# Mutating an antibody Fv against a *Phragmitibacter flavus* protein

The starting design is an antibody Fv set against a 3-keto-disaccharide hydrolase domain-containing protein from *Phragmitibacter flavus*. All structures and outcomes here are computed predictions, with no assay behind them.

Target: MIKFAAFLLLFGIASVQAESKSFEFNFDDWPEGQPKEEAFVVDGKFSITAKDGNKALVAEVGELVEACVLLGDSARGSASIQAKVFSSRKGRSLPRYSIGVHGQSGYRLVVAPAQKQLQLTKSDEVVKSVPLEWPNEAWFHVKLEVKQLGEKQWTITAKAWADGVEEPTEGQMVHEDATLRGQGKCSLWATPYSGTPIYFDDVKIAISLE

Starting design: VH: DVQLQESGPSLVKPSQTLSLTCSVTGDSVGTNYYSWIRKFPGNRLEYMGYVFYDGKAFYNPSLKSRISITRDTSKNQYYLDLNSVTTEDTATYYCANGSLAYWGQGTLVTVSA VL: DIVLTQSPATLSVTPGNSVSLSCRASQSIGSTLHWYQQKSHESPRLLIKAAKLLESGIPSRFSGSGSGTDFTLSINSVETEDFGMYFCQQSYTGLRTFGGGTKLEIK

Predicted starting complex, target first:
Amino acid sequence: MIKFAAFLLLFGIASVQAESKSFEFNFDDWPEGQPKEEAFVVDGKFSITAKDGNKALVAEVGELVEACVLLGDSARGSASIQAKVFSSRKGRSLPRYSIGVHGQSGYRLVVAPAQKQLQLTKSDEVVKSVPLEWPNEAWFHVKLEVKQLGEKQWTITAKAWADGVEEPTEGQMVHEDATLRGQGKCSLWATPYSGTPIYFDDVKIAISLE
Amino acid sequence: DVQLQESGPSLVKPSQTLSLTCSVTGDSVGTNYYSWIRKFPGNRLEYMGYVFYDGKAFYNPSLKSRISITRDTSKNQYYLDLNSVTTEDTATYYCANGSLAYWGQGTLVTVSA
Amino acid sequence: DIVLTQSPATLSVTPGNSVSLSCRASQSIGSTLHWYQQKSHESPRLLIKAAKLLESGIPSRFSGSGSGTDFTLSINSVETEDFGMYFCQQSYTGLRTFGGGTKLEIK
Repeated sequence: MIKFAAFLLLFGIASVQAESKSFEFNFDDWPEGQPKEEAFVVDGKFSITAKDGNKALVAEVGELVEACVLLGDSARGSASIQAKVFSSRKGRSLPRYSIGVHGQSGYRLVVAPAQKQLQLTKSDEVVKSVPLEWPNEAWFHVKLEVKQLGEKQWTITAKAWADGVEEPTEGQMVHEDATLRGQGKCSLWATPYSGTPIYFDDVKIAISLE
Repeated sequence: DVQLQESGPSLVKPSQTLSLTCSVTGDSVGTNYYSWIRKFPGNRLEYMGYVFYDGKAFYNPSLKSRISITRDTSKNQYYLDLNSVTTEDTATYYCANGSLAYWGQGTLVTVSA
Repeated sequence: DIVLTQSPATLSVTPGNSVSLSCRASQSIGSTLHWYQQKSHESPRLLIKAAKLLESGIPSRFSGSGSGTDFTLSINSVETEDFGMYFCQQSYTGLRTFGGGTKLEIK
């Protein structure tokens, strides 16, 4: 009896915490071809196509160096994006792709196989990197979270893991930022120039409404 | 902040090679890609091509095999060479980043005898 | 090549009035069209990304619309600092192309 009353008081206090909004894109109910307008293409050409019975958002091969699509709603506070990505090399040409938060100038988690690195960038500048073993012709999971803990206290967490493995509890990169003023939608980025299509699926986005 | 600055001759004679340098600060030519664009008299802009961080380049087909775009990561510079120029190559030449969000100030190159 | 046709070539306007500039693509490019301003003796300045996304630091009197082949840049209540050249540019393919420009001048 008393524990229920205390739990109810915690729910009342919890209602003061920031609300969040989430978006999920598995693309299964999207027609093949041109993506729906919820996938707001900034650069390059994207399509919905089947891969092994699942629909995915695909950055099409081309001579454009970098293609970009925006997803979800614009956020100023905490934001996270997670996706699984299938990519292949073509001879010595390796793919490159990333996920991002807070628009085109925000933080991005970059998978850079040619440099053997997983990179965290802010406004296109590398702020942290770790060694990467990129899986050719396989799905690979990536997650980027920017969490606001205070007015001048931001924590950026990046994870990457092989398909079929449980999500790590700890980030492979953790970075602190005291001056972040990011705003914008989450993003997916790919390098059509690398010569093979890059498939995105199971995209999950969460943003703070504060 | 990314900054770009063009340098090179302002006068080139017909049939010579036009050679320009772009110096980049605030970003790395070894981790990104960079473009050359030119603006003709009469305000027509032409995208000339880019060099990617792995040294590969893309060229506007209209420039055929006259163009070369290269880079030097140790100097954080990239270069434009345009062979066999004519008076029709007189233009203001710009370097820019790959997304064309950051541009140099531009340098006028006149091709004249 | 994707041809971008801008109209009008020249637009004379009294400060305080509103204007619209047109860019038409020779094929569908979705929303991969961008708008630039270039004033005399300056390099191009990105105003609008992806047809309608206003760049940071650009005044809210600028707006963009359109998709596919027809695009519009609008300036609500033109100010004296807005006079100059305006270009559209596409990033649908690796060979980027520009429109011929619209000169915005004082009436």

Numbering is sequential along each chain. Binder residues are labelled heavy or light.

The light chain covers the target strand from Phe40 to Asp43. Light Ser31, Ala50, Lys52 and Leu53 surround target Phe40, while light Thr32 lies against target Val42 and Asp43. That aspartate forms hydrogen bonds with light His34 and Ser91 and a salt bridge with light Lys49. Heavy Tyr33, Tyr50 and Phe52 gather around target Val65 in a loop, and heavy Tyr53 and Lys56 meet target Arg96 and Tyr193, respectively.

Each round mutates the incumbent, the best design so far, and is compared with it.

## Round 1

With leucine in place of heavy Gly30 (CDR-H1) and asparagine in place of light Ser31 (CDR-L1), the target is predicted to find the binder a tighter partner. This variant becomes the incumbent.

Heavy Gly30 only grazes target Gln115, whereas the leucine hydrogen-bonds to it through the backbone, perhaps because replacing glycine steadies the loop. Light Asn31 stays against target Phe40 but lacks the serine's hydrogen bond to the target Val41 backbone. Neither mutation can be credited alone.

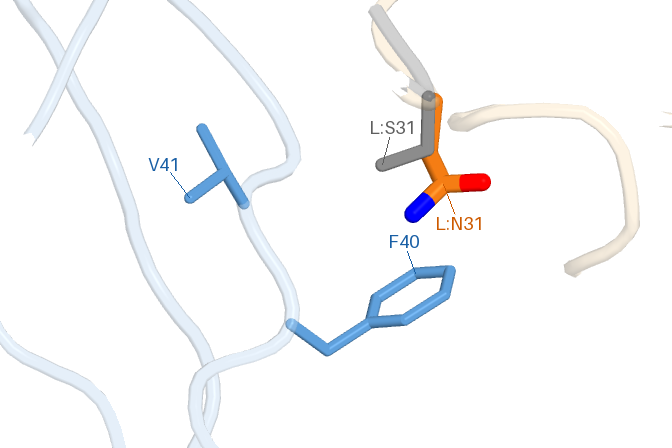
Asparagine (orange) in place of light Ser31 (gray), with target Phe40 and Val41 (blue). In every panel, a dashed line is a polar contact in that particular model; the description keeps to bonds found in a majority of the models.

## Round 2

Threonine in place of heavy Tyr53 (CDR-H2), with tryptophan in place of light Thr32 (CDR-L1), is likely a large setback.

In the incumbent, the tyrosine rests on target Arg96 and light Thr32 on target Val42 and Asp43. The variant cannot be placed reliably, so its contacts are unknown. Tryptophan may be too bulky to sit against the strand.

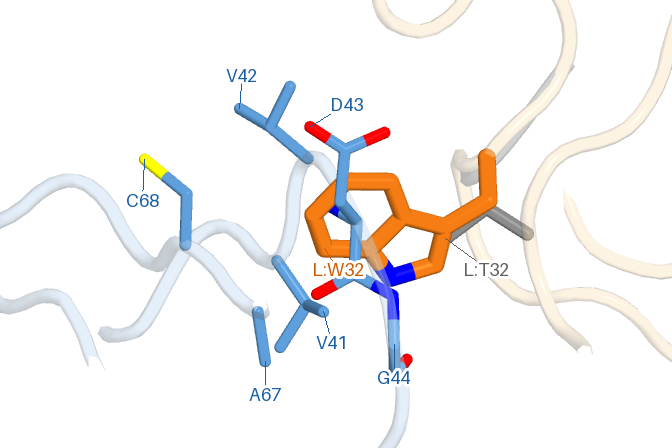
Tryptophan in place of light Thr32, laid onto the incumbent's pose, with target Val41 to Gly44.

## Round 3

With histidine in place of heavy Thr31 (CDR-H1) and arginine in place of light Leu53 (CDR-L2), the complex is expected to form far less readily.

The histidine loses most of the threonine's contact with target Val126. The arginine lies against target Leu70, where the leucine had covered target Phe40. Both hydrophobic spots may prefer compact, less polar partners.

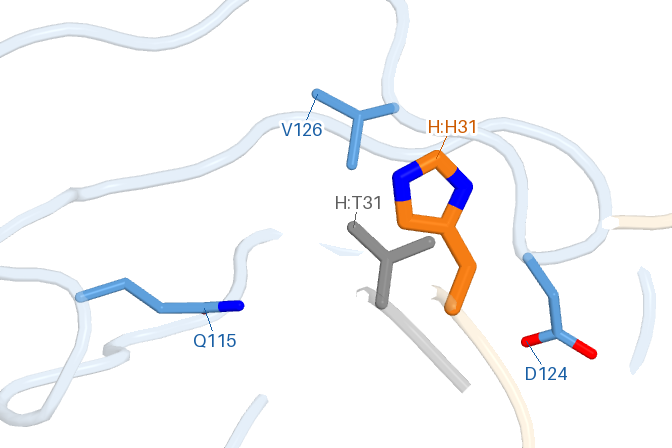
Histidine in place of heavy Thr31, with target Gln115, Asp124 and Val126.

## Round 4

Isoleucine in place of heavy Lys56 (CDR-H2) and valine in place of light Thr32 are predicted to leave the binder much less able to bind.

The isoleucine still meets target Tyr193 but cannot make the lysine's hydrogen bond to target Ser93. The valine keeps the contacts with target Val42 and Asp43, and new hydrogen bonds appear elsewhere. The missing amine or hydroxyl may matter, but the contacts do not explain so large a drop.

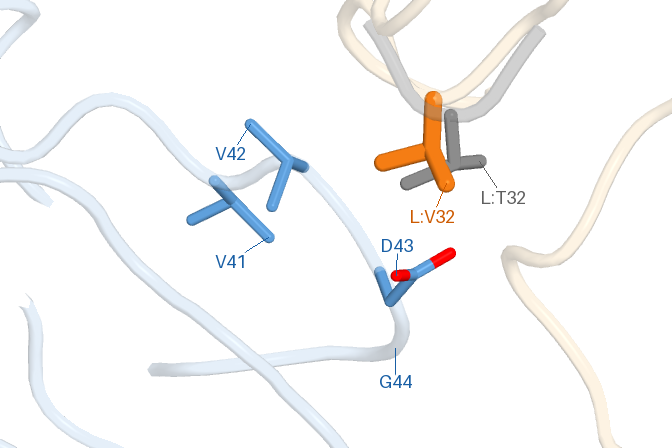
Valine in place of light Thr32, with target Val41 to Gly44.

## Round 5

Given isoleucine in place of heavy Lys56 and glycine in place of light His34 (CDR-L1), the target is expected to find the binder a far looser partner.

No dependable model of this complex emerges. The amine that bonds to target Ser93 is again absent. Light His34 only skims target Val42 and Asp43 in the incumbent, but removing its ring may deprive neighbouring residues of support.

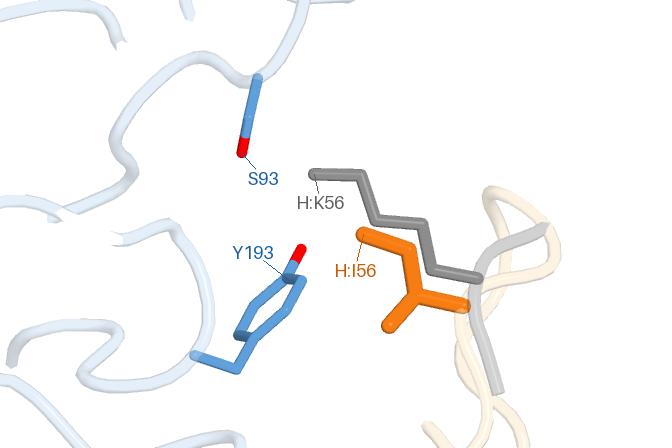
Isoleucine in place of heavy Lys56, with target Ser93 and Tyr193.

## Round 6

Isoleucine in place of light Ser91 and tryptophan in place of light Gly94, both in CDR-L3, are likely a major setback.

The serine hydrogen-bonds to target Asp43 and, backbone to backbone, to target Gly44. The glycine brushes target Glu63 and Leu64. The variant's placement is uncertain, so crowding and the lost hydroxyl are only possible causes.

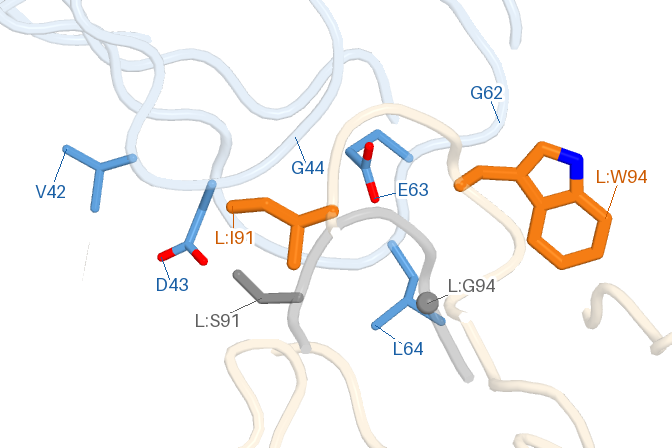
Isoleucine in place of light Ser91 and tryptophan in place of light Gly94, with target Val42 to Gly44 and Gly62 to Leu64.

## Round 7

With leucine in place of heavy Phe58 (CDR-H2) and arginine in place of light Lys52 (CDR-L2), the complex is predicted to form more readily. Both mutations are carried forward.

The arginine keeps the lysine's contact with target Phe40 and adds a salt bridge to target Glu37, which suits its broad, charged tip. The leucine touches target Glu63 less than the phenylalanine does. Elsewhere, heavy Asp54 gains contact with target Tyr193, and heavy Tyr50 loses its hydrogen bond to the target Glu63 backbone. The salt bridge may help, though its effect is not isolated.

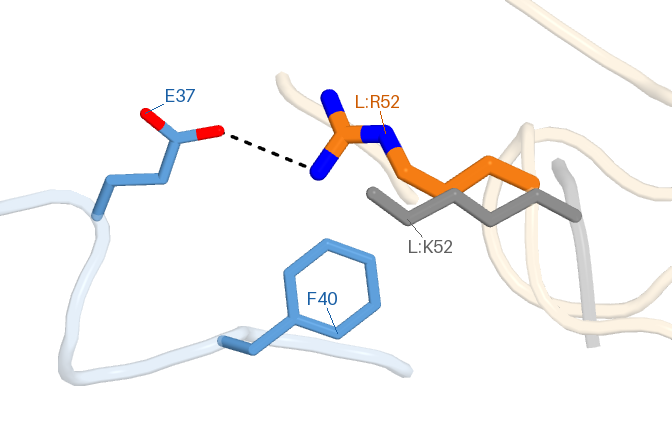
Arginine in place of light Lys52, with target Glu37 and Phe40.

## Round 8

Phenylalanine in place of both heavy Asp54 (CDR-H2) and light Arg52 is computed to leave the binder far less able to bind.

Heavy Phe54 meets target Tyr193, as the aspartate already does. Light Phe52 makes no lasting contact, giving up both target Glu37 and Phe40, which plausibly contributes to the loss.

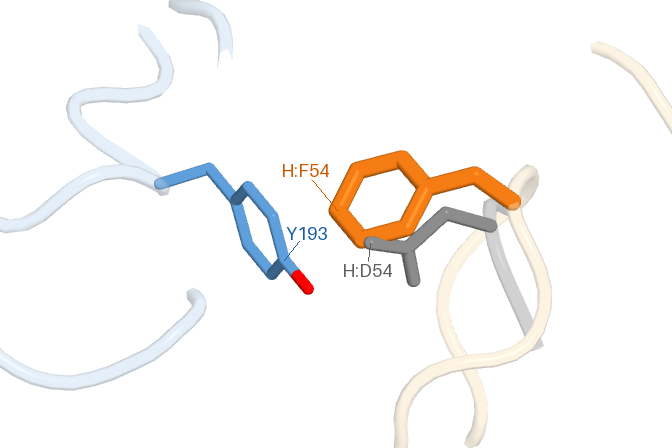
Phenylalanine in place of heavy Asp54, with target Tyr193.

## Round 9

With phenylalanine in place of heavy Tyr50 and isoleucine in place of heavy Leu58, both in CDR-H2, the target is predicted to find the binder an essentially unchanged partner. The incumbent stays.

Lacking the hydroxyl, heavy Phe50 loses a hydrogen bond to the target Leu64 backbone, but rests against both that residue and target Val65. The isoleucine exchanges a faint touch on target Glu63 for contact with target Leu64. Added nonpolar packing may offset the lost bond.

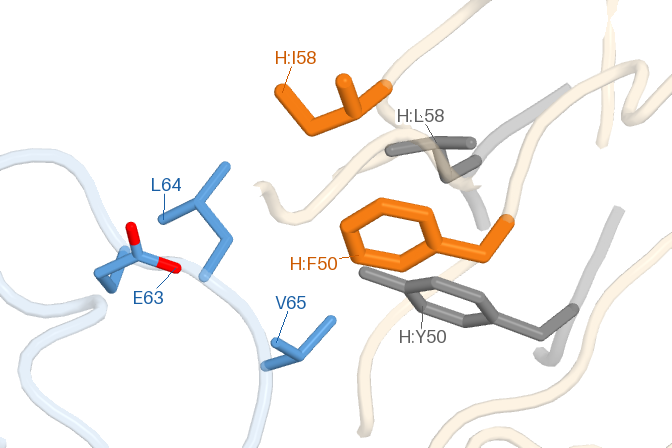
Phenylalanine in place of heavy Tyr50 and isoleucine in place of heavy Leu58, with target Glu63, Leu64 and Val65.

## Round 10

Glutamine in place of both heavy Lys56 and light Tyr92 (CDR-L3) is likely a setback.

Heavy Lys56 has no steady contact in this incumbent's model, and its replacement reaches target Tyr193 while heavy Asp54 leaves it. Light Tyr92 lies against target Lys45, whereas light Gln92 merely grazes target Gly44 and Leu64. Losing the ring's packing may outweigh the contacts that heavy Tyr50 and Leu58 gain with target Glu63.

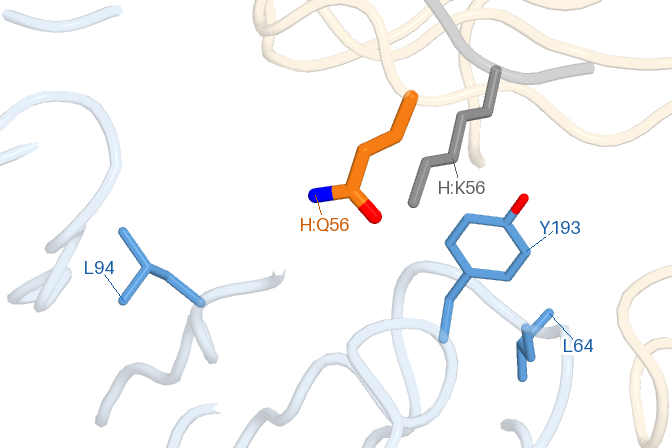
Glutamine in place of heavy Lys56, with target Leu64, Leu94 and Tyr193.

## Round 11

With isoleucine in place of heavy Thr31 and phenylalanine in place of heavy Tyr34, both in CDR-H1, the complex is expected to form more readily. This variant takes over as the incumbent.

The threonine hydrogen-bonds to the target Asp124 backbone. The isoleucine instead bonds through its own backbone to target Arg96 and sits against target Val126, a natural match for a branched hydrocarbon. Neither residue at heavy position 34 steadily touches the target, so any contribution there is probably indirect.

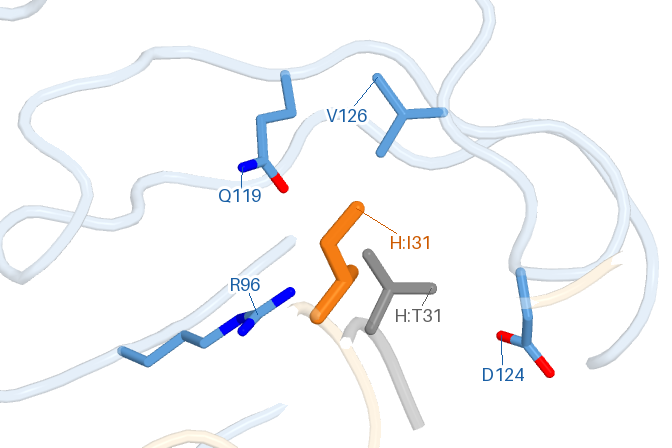
Isoleucine in place of heavy Thr31, with target Arg96, Gln119, Asp124 and Val126.

## Round 12

Leucine in place of both heavy Lys56 and heavy Ala57 (CDR-H2) is predicted to leave the binder less able to bind.

Heavy Leu56 still touches target Tyr193, and heavy Leu57 preserves the alanine's backbone hydrogen bond to it. However, the lysine's bond to target Ser93, present in this incumbent, disappears. Heavy Phe52 also leaves target Tyr193, and light Thr32 leaves target Val41. Any of these losses could contribute.

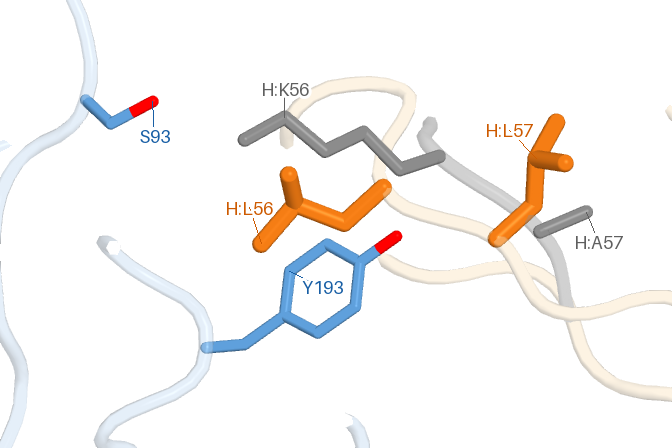
Leucine in place of heavy Lys56 and heavy Ala57, with target Ser93 and Tyr193.

## Round 13

Given alanine in place of light Thr32 and asparagine in place of light Ser91, the target is expected to find the binder a much looser partner.

The alanine scarcely reaches the strand that the threonine covers from target Val41 to Asp43. The asparagine keeps the serine's bonds to target Asp43 and Gly44 but loses one to the target Val42 backbone. Light Lys49 also loses its salt bridge to target Asp43, suggesting a poorer fit along the strand despite new hydrogen bonds elsewhere.

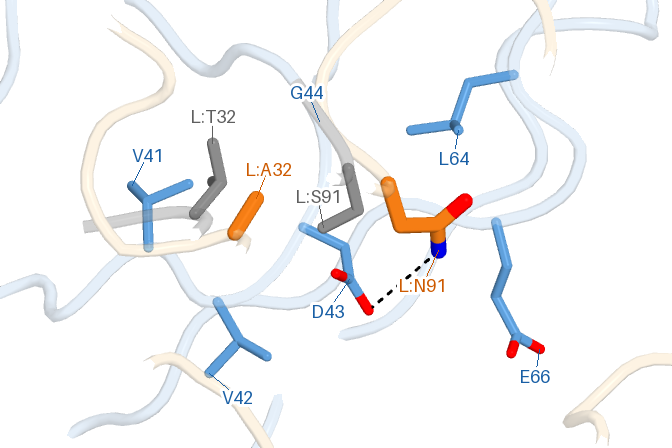
Asparagine in place of light Ser91 and alanine in place of light Thr32, with target Val41 to Gly44.

## Round 14

Methionine in place of heavy Tyr53, with proline in place of light Arg52, is likely a severe setback.

The two positions keep their partners, target Arg96 and Phe40 respectively, so their contacts alone do not explain the result. Heavy Tyr33 loses target Glu66, and light Thr32 loses target Val41. Proline may distort its loop, and methionine may suit an arginine less well than an aromatic ring does.

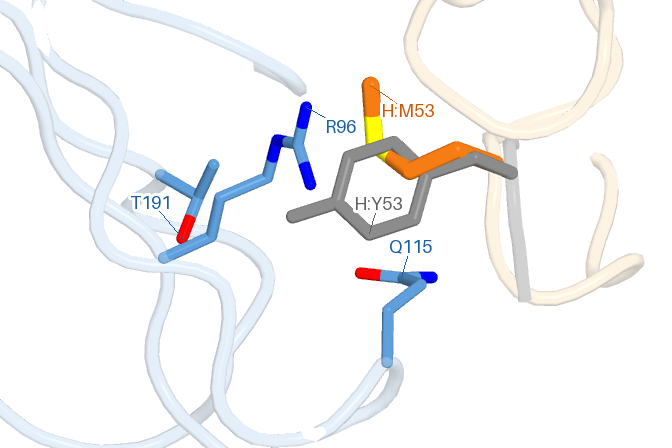
Methionine in place of heavy Tyr53, with target Arg96, Gln115 and Thr191.

## Round 15

With asparagine in place of heavy Tyr53 and glycine in place of light Ser91, the complex is predicted to form far less readily.

The asparagine gives up target Arg96 and only brushes target Gln115. The glycine retains the backbone bond to target Gly44 but loses the serine's bonds to target Val42 and Asp43. A new salt bridge from light Arg96 to target Asp43 apparently cannot compensate.

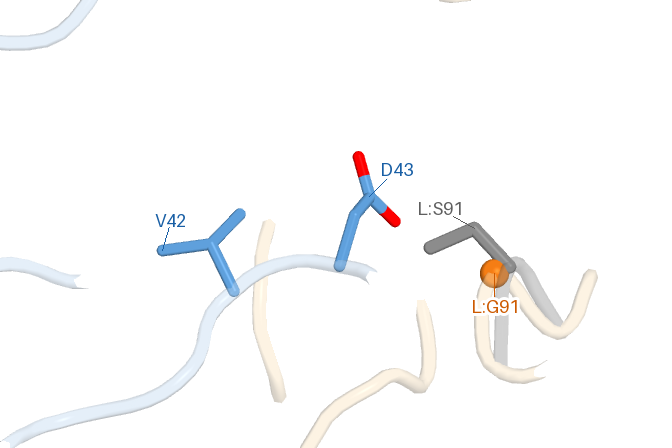
Glycine in place of light Ser91, with target Val42 and Asp43.

## Round 16

Serine in place of heavy Tyr53 and leucine in place of light Thr32 are expected to leave the binder much less able to bind.

The variant has no trustworthy placement. Serine is probably too short to cover target Arg96 as the tyrosine does, and leucine may crowd the threonine's seat on target Val41 to Asp43.

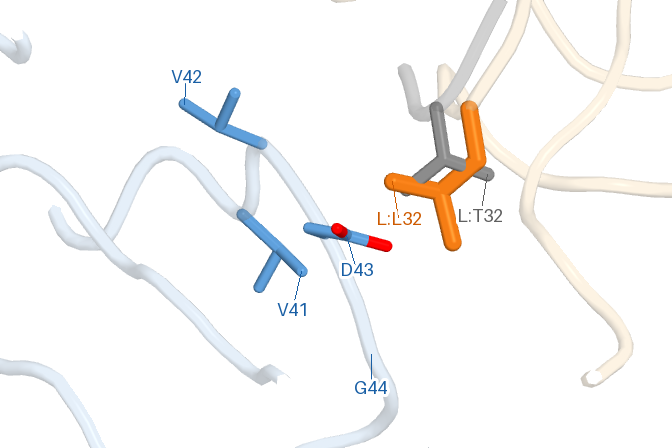
Leucine in place of light Thr32, with target Val41 to Gly44.

## The best design

The round 11 variant is the best overall, with a confidently modelled interface and far better predicted binding than the start. It carries heavy Leu30, Ile31, Phe34 and Leu58, plus light Asn31 and Arg52.

Final design: VH: DVQLQESGPSLVKPSQTLSLTCSVTGDSVLINYFSWIRKFPGNRLEYMGYVFYDGKALYNPSLKSRISITRDTSKNQYYLDLNSVTTEDTATYYCANGSLAYWGQGTLVTVSA VL: DIVLTQSPATLSVTPGNSVSLSCRASQSIGNTLHWYQQKSHESPRLLIKAARLLESGIPSRFSGSGSGTDFTLSINSVETEDFGMYFCQQSYTGLRTFGGGTKLEIK

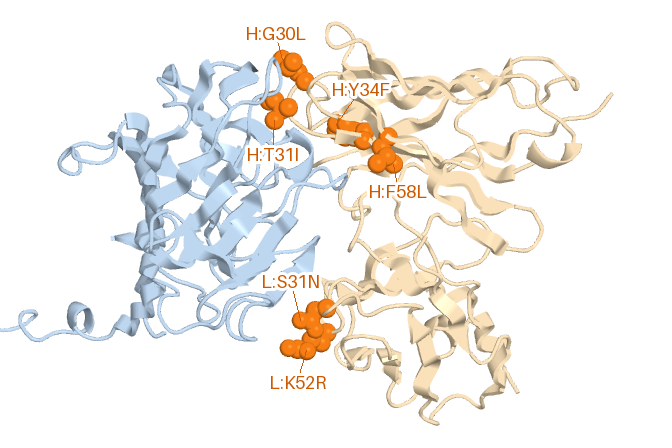
The final complex, with the target pale blue, the binder pale orange and side chains that differ from the start as orange spheres.

## What the target wants

Every round pairs two mutations, so preferences at single positions are inferences.

Along target Val41 to Gly44, the predictions favor small hydroxyl-bearing residues, light Thr32 and Ser91, with light Lys49 countering the charge of target Asp43. Around target Phe40 they favor light Asn31, Ala50, Leu53 and Arg52, although that arginine's salt bridge to target Glu37 is absent from the final model. Light Tyr92 supplies a ring against target Lys45.

On the heavy side, they favor tyrosine at position 53 against target Arg96, lysine at 56 beside target Ser93 and Tyr193, and a branched hydrophobic residue at 31 on target Val126. Aromatic rings at heavy 33, 50 and 52 cover target Val65, and the hydroxyl at heavy 50 appears dispensable.

The predictions argue most consistently against replacing light Thr32, light Ser91 or heavy Tyr53, since every such variant fares far worse, even one with the similarly shaped valine at light 32. They also disfavor the variants that replace heavy Lys56, or that put histidine at heavy 31, glycine at light 34, phenylalanine or proline at light 52, or arginine at light 53.